The site on Prophage PssSM-02 posed a problem of mixed chemistry. Its largely helical surface set leucine, isoleucine and phenylalanine side chains among amides and charged groups, so a binder had to cover nonpolar surface without stranding polar groups away from both water and hydrogen-bond partners. The binder was a nanobody (VHH) of 121 residues. All structures were predicted and all outcomes inferred from them; nothing was measured.

Target sequence: MKSPHVLIDEELEAMAHPETPLSWQAMVLKLLTEMLADQRITIEEFNHYCGRLNKIVDGRKEVA

Starting nanobody: QWQLVESGGGLVQAGGSLRLSCTASGFIFGDNLVAWYRQTAGNEREWVAFIVGEDKPRYAKSVKGRFTISRDNAKNTVYLQMNSLKPEDTAVYYCATLVIGSSDGRVHFYWGQGTPVTVSS

In silico complex, binder last:
């Protein structure tokens, strides 16, 4: 029902919340990788989302 | 320390076959994405194939039907079987995998050193 873009945005938003365990990063990466493998996103979109995930992780390190 | 070691490159006649190997040491591929890229002089690296887990291979249009990527987790190795080789396949072939850096927590590709492949006519 939801587009890949919406699903990924929701997971990235969840990852940005300080209450989400940092270990959830691996689950988000798995989602991105599976969507790439299933051709639901392009390699360019995959690289973009990996970049957004990295910015979120960077931001969470600054708070800690 | 972490290394990706590509092997199996060399000189081959057009129409021939080569099998490239990429073995990780210092870490385990697991189900992570492993990709092959290639690069010719004066050009950017070109994606060739990737595999996720053991059963999700994907290929660039230019190699589909000729190249097969596979993974042997027991040997911590990914293979690229290259058949029906053409002179246009001449390149340095690079293996890469996605990692989450232990010190910075960032996702990035980790690259091997490359293995040259020359296909002569």
């Amino acid at each position: 029902m939801k587009s890949p873009h919406v699903l990924i945005d929701e997971e990235l938003e969840a990852m940005a919340h300080p209450e989400t365990p940092l270990s959830w990063q691996a689950m988000v990466l798995k989602l991105l990788t599976e969507m790439l493998a299933d051709q639901r996103i392009t390699i360019e979109e995959f690289n973009h989302y990996c970049g957004r995930l990295n910015k979120i992780v960077d931001g969470r390190k600054e708070v800690a | 320390q972490w290394q990706l070691v590509e092997s199996g490159g060399g000189l081959v006649q057009a129409g021939g076959s080569l099998r490239l190997s990429c073995t990780a040491s210092g870490f385990i591929f697991g189900d992570n994405l492993v990709a092959w890229y290639r690069q010719t002089a004066g050009n950017e690296r070109e994606w060739v194939a990737f595999i996720v887990g053991e059963d999700k291979p994907r290929y660039a249009k230019s190699v589909k039907g000729r190249f097969t990527i596979s993974r042997d987790n027991a040997k911590n190795t990914v293979y690229l079987q290259m058949n029906s080789l053409k002179p246009e396949d001449t390149a340095v072939y690079y293996c890469a995998t996605l990692v989450i850096g232990s010190s910075d927590g960032r996702v990035h590709f980790y690259w091997g050193q490359g293995t040259p492949v020359t296909v002569s006519s």

Residues were numbered sequentially along each chain, not by an antibody scheme, and all changes were made in the nanobody. At the outset, its CDR1 and CDR2 loops lay against target T33, L36, A37 and Q39. CDR3 covered target L29, F46 and C50 and made polar contacts with target Q25, N54, D58 and K61.

## Mutant 1: F109W

F109W, in CDR3, had a large positive predicted effect. The phenylalanine had made no persistent target contact, whereas tryptophan, whose ring carries an NH donor, hydrogen-bonded to target N47. Framework Y37 gained a bond to the same asparagine, and binder L33 shifted from target T33 to L36 and F46. Satisfying the amide and improving the adjacent packing probably both contributed. This mutant became the best design so far.

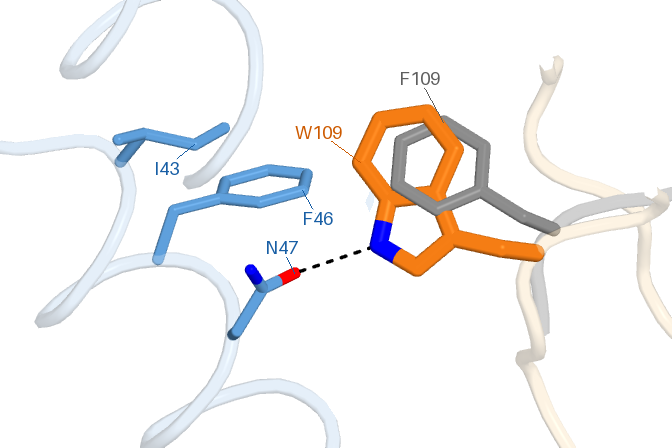
F109W beside target I43, F46 and N47, with the old side chain gray, the new one orange and target residues blue. Only one of the repeated predictions is pictured each time, with dashes for its possible hydrogen bonds; the discussion ignores those that don't recur across predictions.

## Mutant 2: L98Y, R106N

For the CDR3 pair L98Y and R106N, the predicted effect was strongly negative. Y98 retained contact with target F46, reached C50 and hydrogen-bonded to N47, but binder Y37 lost its own bond to that residue. At position 106, a salt bridge with target D58 became a hydrogen bond from an uncharged amide. Either competition for the asparagine or loss of the charge pair could have been responsible, and neither change was kept.

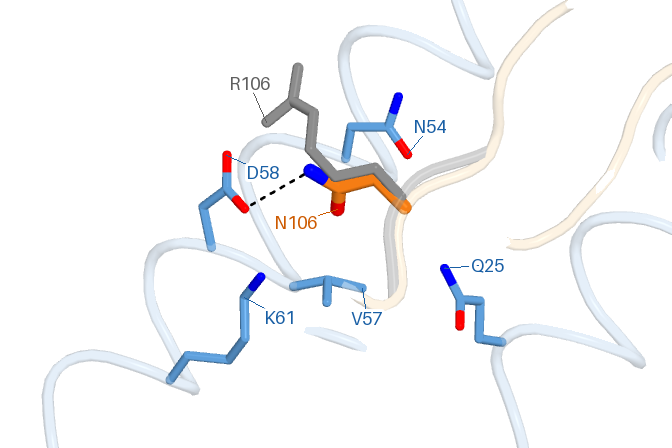
R106N with target N54, D58 and K61.

## Mutant 3: I100L, G105S, V107I

Combining I100L, G105S and V107I in CDR3 gave a positive predicted effect. I107 preserved the valine's contacts with target L29 and C50 and its backbone bond to N54, and with one more carbon also reached target L53. Residue 100 stayed on target L29 while exchanging Q25 for A26, and S105 kept the backbone bond to target Q25. Fuller nonpolar packing at 107 was a plausible cause, although it was not isolated. All three changes were carried forward.

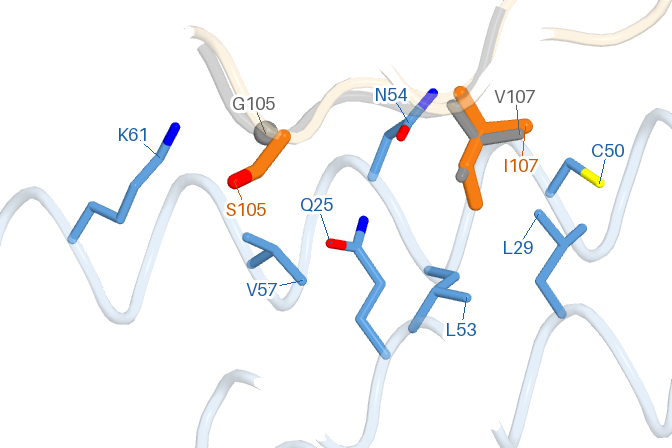
V107I and G105S among target Q25, L29, C50, L53 and N54.

## Mutant 4: V52I

V52I, in CDR2, was predicted to be neutral. Isoleucine touched target L36 in addition to T33 and A37, which valine already covered. Because binder L33 and F50 already lay against that leucine, a further contact may have added little. Valine was retained.

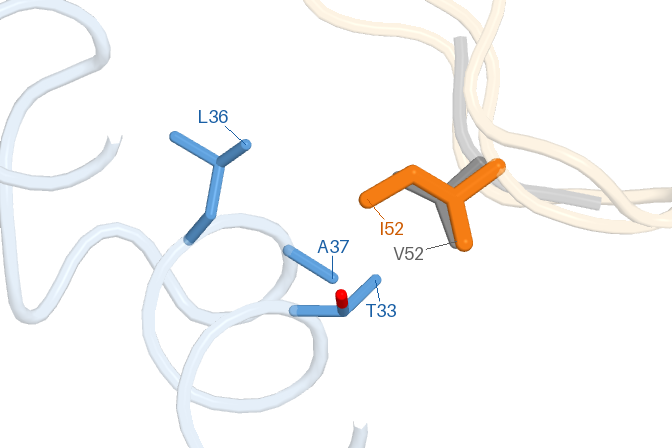
V52I against target T33, L36 and A37.

## Mutant 5: F50I, R58N

The CDR2 changes F50I and R58N had no appreciable predicted effect. The smaller I50 only grazed target L36 and I43, where the aromatic ring had rested. N58 stayed against target Q39 but lacked the arginine's hydrogen bond to the backbone of target A37. Binder L33 moved from target L36 to T33, and binder W109 lost target I43. The contacts did not explain why these losses were tolerated, and the best design so far was unchanged.

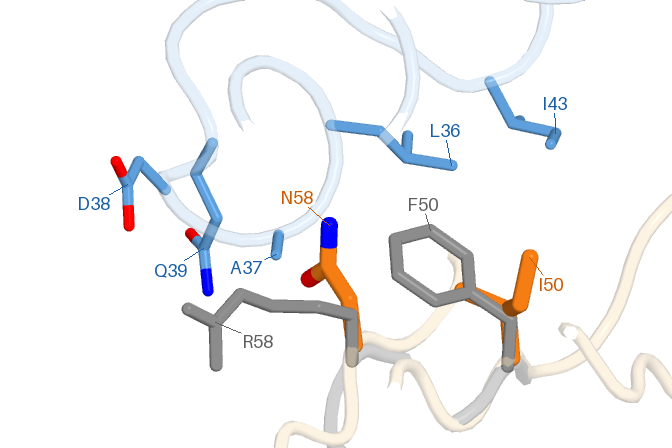
R58N and F50I with target L36, A37, Q39 and I43.

## Mutant 6: F29L, N32D, D104I

A large negative predicted effect followed from F29L and N32D in CDR1 together with D104I in CDR3. Neither CDR1 position contacted the target consistently, before or after. I104 kept the backbone bond to target K61 and added packing against that lysine and target L22, while binder W109 lost target I43. These small differences hardly accounted for the result. Altered CDR1 conformation or the loss of a polar side chain near the lysine might have mattered. The set was discarded.

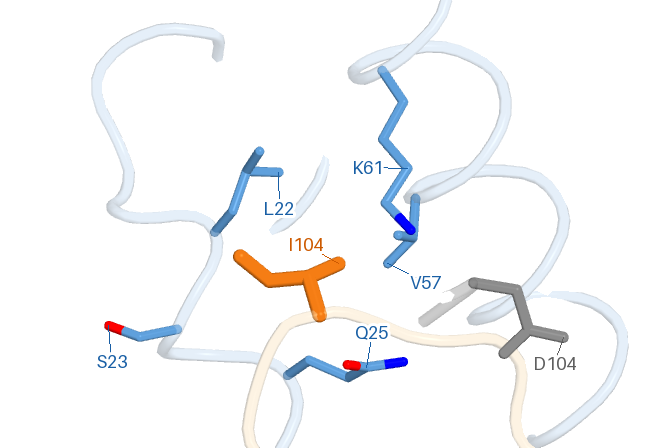
D104I near target L22 and K61, with the old binder superimposed on the new pose.

## Mutant 7: S102D, S105N

With S102D and S105N, both in CDR3, the predicted effect was neutral. Position 102 made no lasting target contact as either residue. Position 105 bonded to target Q25 through the backbone in both designs, an interaction that presumably depended little on its side chain. Both serines stayed.

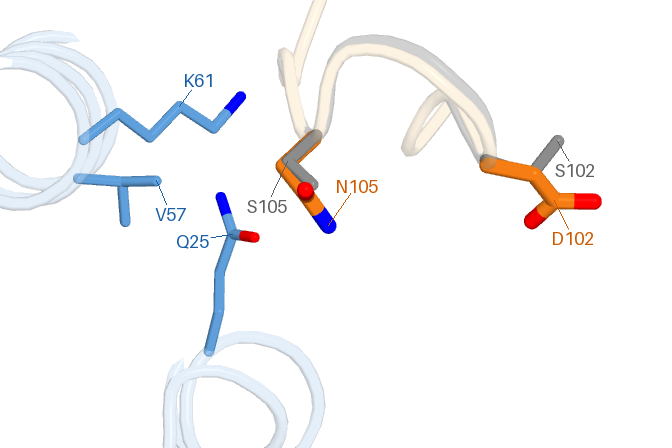
S105N and S102D with target Q25, V57 and K61.

## Mutant 8: P57T, R58N

P57T and R58N, adjacent in CDR2, had a positive predicted effect. Proline had made no regular contact, while arginine had bonded to the backbone of target A37 and lain against Q39. Both new residues merely brushed target Q39, so the contacts did not explain the gain. Replacing proline frees a backbone NH and may have let the strand settle, but neither change was tested alone. Both entered the best design so far.

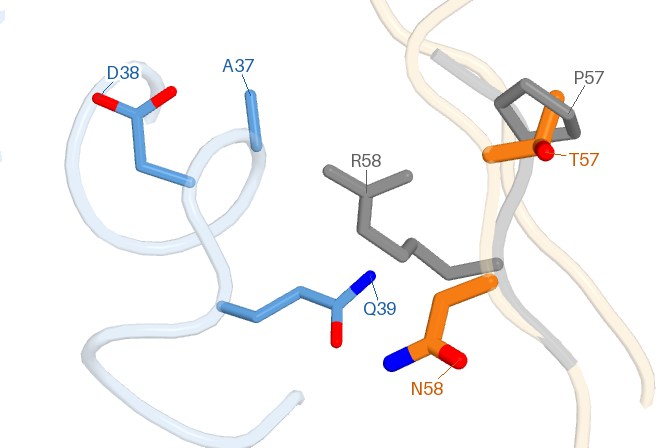
R58N and P57T beside target A37, D38 and Q39.

## Mutant 9: L33V, D104T

The predicted effect of L33V in CDR1 with D104T in CDR3 was positive. Valine covered target L36 and F46 as leucine had, and threonine preserved the backbone bond to target K61. Elsewhere, binder W109 gained packing against target N47, and binder L98 lost target L29. A subtle reseating of the interface was possible, but the gain could not be assigned to either change. Both were adopted.

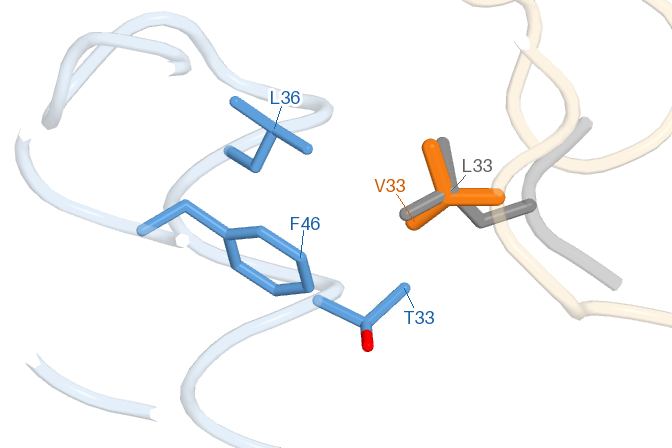
L33V against target T33, L36 and F46.

## Mutant 10: V33I, S105D

V33I and S105D together were neutral in the prediction. I33 added target T33 to its contacts, and D105 formed a salt bridge with target K61 while keeping the backbone bond to Q25. Binder W109, however, no longer packed against target N47. That loss may have offset the gains, or the new charge pair may have barely repaid the cost of shedding water. The pair was not retained.

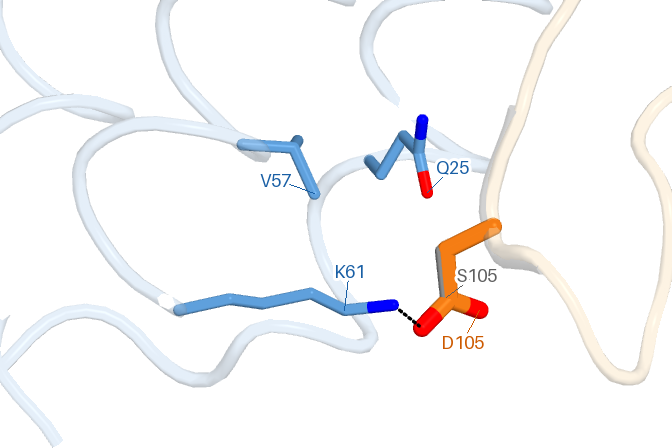
S105D with target Q25, V57 and K61.

## Mutant 11: V33I, F50M

Pairing V33I with F50M produced a negative predicted effect. I33 kept target F46 but traded L36 for T33, and methionine replaced the ring against target L36. A new salt bridge between binder K56 and target D38 did not compensate. Since V33I and the removal of the ring had each been tolerated in other combinations, poorer joint coverage of target L36 was a possible cause. V33 and F50 remained.

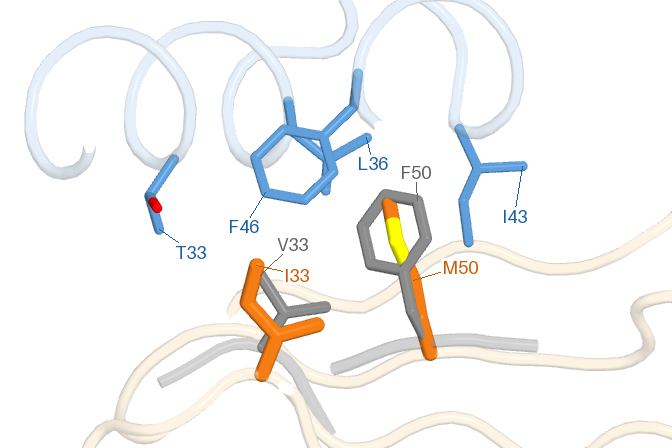
V33I and F50M around target T33, L36, I43 and F46.

## Mutant 12: L98P, S105N

L98P with S105N was negative in its predicted effect. Proline still touched target F46, and N105 kept the backbone bond to target Q25, while binder W109 shifted from target I43 to F46. S105N had been tolerated in mutant 7, which cast suspicion on the proline: it restricts the backbone and lacks an NH, and may have distorted the base of CDR3. Neither change was kept.

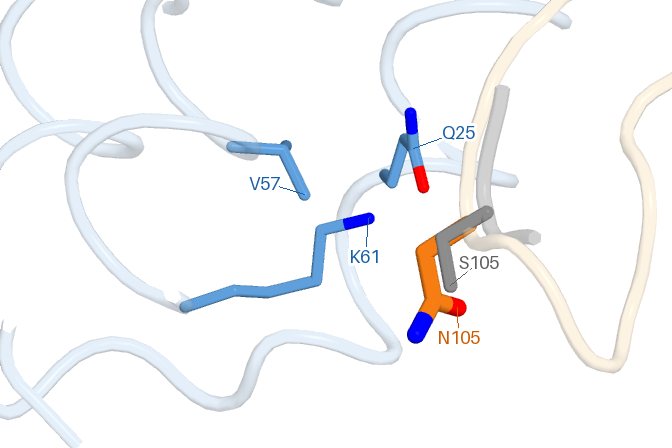
S105N near target Q25, V57 and K61.

## Mutant 13: V33L, S105N

Essentially no predicted effect came from V33L and S105N. Leucine covered the same target residues as valine, L36 and F46, and N105 added a hydrogen bond to target Q25. Binder K56 paired with target D38 and binder L98 regained target L29, but binder W109 lost its packing on target N47. Tolerance of the restored leucine cautioned against crediting valine alone for mutant 9. The best design so far stood.

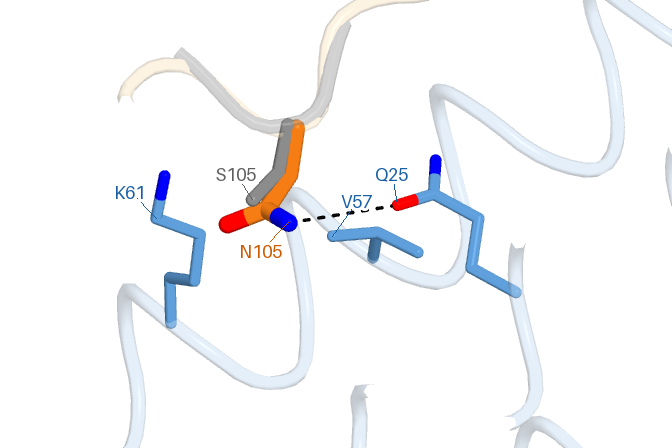
S105N alongside target Q25, V57 and K61.

## Mutant 14: V33Y, L100F

The aromatic changes V33Y and L100F had a strongly negative predicted effect. Each ring extended its reach, Y33 to target I43 and F100 to target S23, and binder F50, K56 and L98 also gained contacts. Yet binder Y37 lost its bond to target N47, and target N54 lost both the packing of binder R106 and the backbone bond from I107. The added bulk probably displaced the nanobody from these polar anchors. Both changes were dropped.

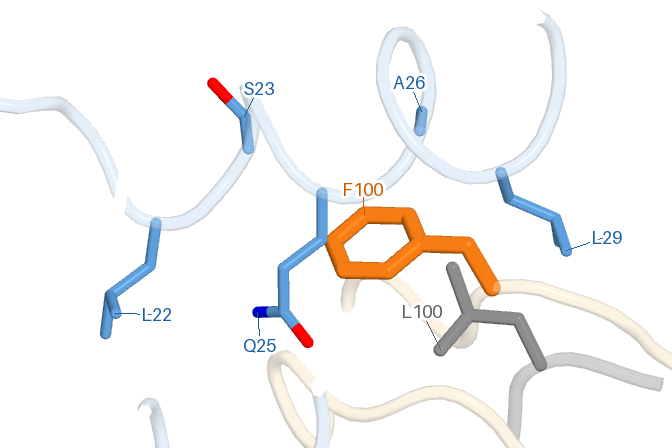
L100F among target S23, Q25, A26 and L29.

## Mutant 15: L100I, I107G

For L100I with I107G, the predicted effect was large and negative. Glycine kept the backbone bond to target N54 but gave up all packing against L29, C50 and L53. Residue 100 exchanged target Q25 for L29, and binder S105 lost its bond to that glutamine. Isoleucine had occupied position 100 in earlier designs, so the uncovered nonpolar patch at 107 was the likelier cause. The mutant was set aside.

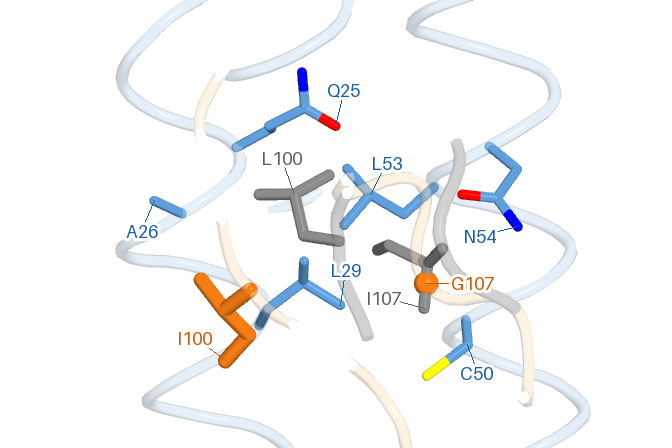
I107G and L100I with target A26, L29, C50, L53 and N54.

## Mutant 16: K56I, I107F

K56I in CDR2 and I107F in CDR3 gave a sharply negative predicted effect. I56 rested on target A37 as lysine had. F107 kept target L29, L53 and the backbone bond to N54, but left C50 and reached Q25, while binder L100 lost target Q25 and A26. The ring may have fitted poorly and crowded its neighbor, although a cost from removing the lysine could not be excluded. Neither change was carried forward.

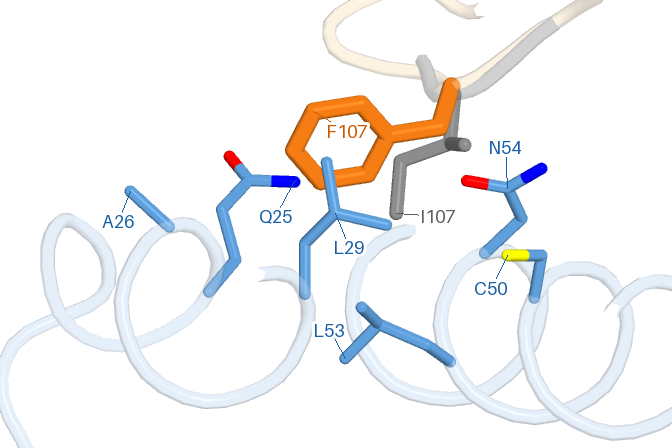
I107F among target Q25, A26, L29, C50 and L53.

## Mutant 17: L98H

On its own, L98H had a large negative predicted effect. Histidine kept the contact with target F46 and added L29, so lost contact was not the explanation. More probably, the polar imidazole was poorly accommodated between nonpolar side chains, with no hydrogen bond to the target in return. Leucine was retained.

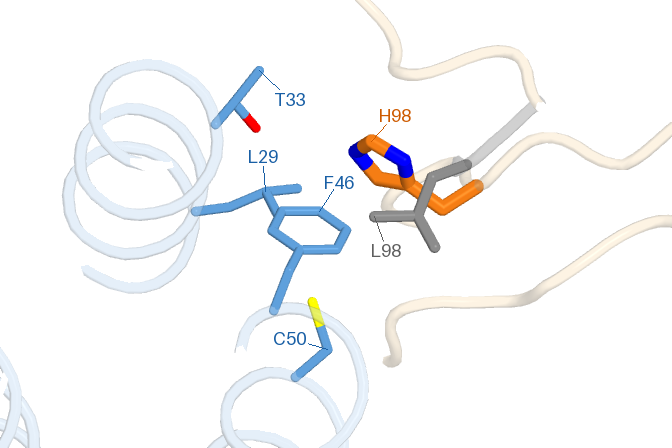
L98H beside target L29, T33, F46 and C50.

## Final design

The best design overall was mutant 9, which carried L33V, P57T, R58N, I100L, D104T, G105S, V107I and F109W. Their combined predicted effect relative to the start was strongly positive, and the interface was modelled with confidence.

Final nanobody: QWQLVESGGGLVQAGGSLRLSCTASGFIFGDNVVAWYRQTAGNEREWVAFIVGEDKTNYAKSVKGRFTISRDNAKNTVYLQMNSLKPEDTAVYYCATLVLGSSTSRIHWYWGQGTPVTVSS

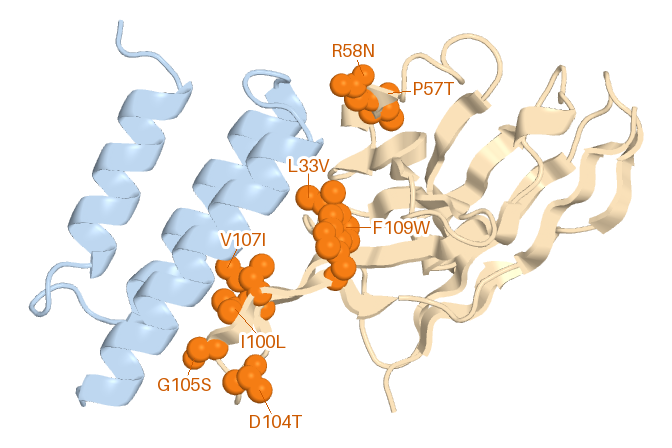
The final complex, with the target pale blue, the binder pale orange and side chains that differ from the start as orange spheres.

The predictions favored a closely fitted nonpolar center bordered by specific polar contacts. At the center, they preferred medium-sized aliphatic side chains: binder L98 on target F46, I107 on target L29, C50 and L53, and L100 beside target Q25 and A26. Binder position 33 accepted valine, leucine or, with F50 present, isoleucine against target L36 and F46. The clearest single gain came from binder W109, which shared target N47 with framework Y37. The favored design also kept the salt bridge from binder R106 to target D58, backbone bonds to target Q25, N54 and K61, and small polar residues at binder 57 and 58 beside target Q39.

The predictions disfavored histidine at binder position 98. With less certainty, because other changes accompanied them, they also disfavored tyrosine or proline at 98, glycine or phenylalanine at 107, paired aromatics at 33 and 100, and removal of the charge at 106. Extra contacts from binder positions 52 and 105 brought no evident predicted benefit, and added bulk was unfavorable where it came at the expense of the bonds to target N47 and N54.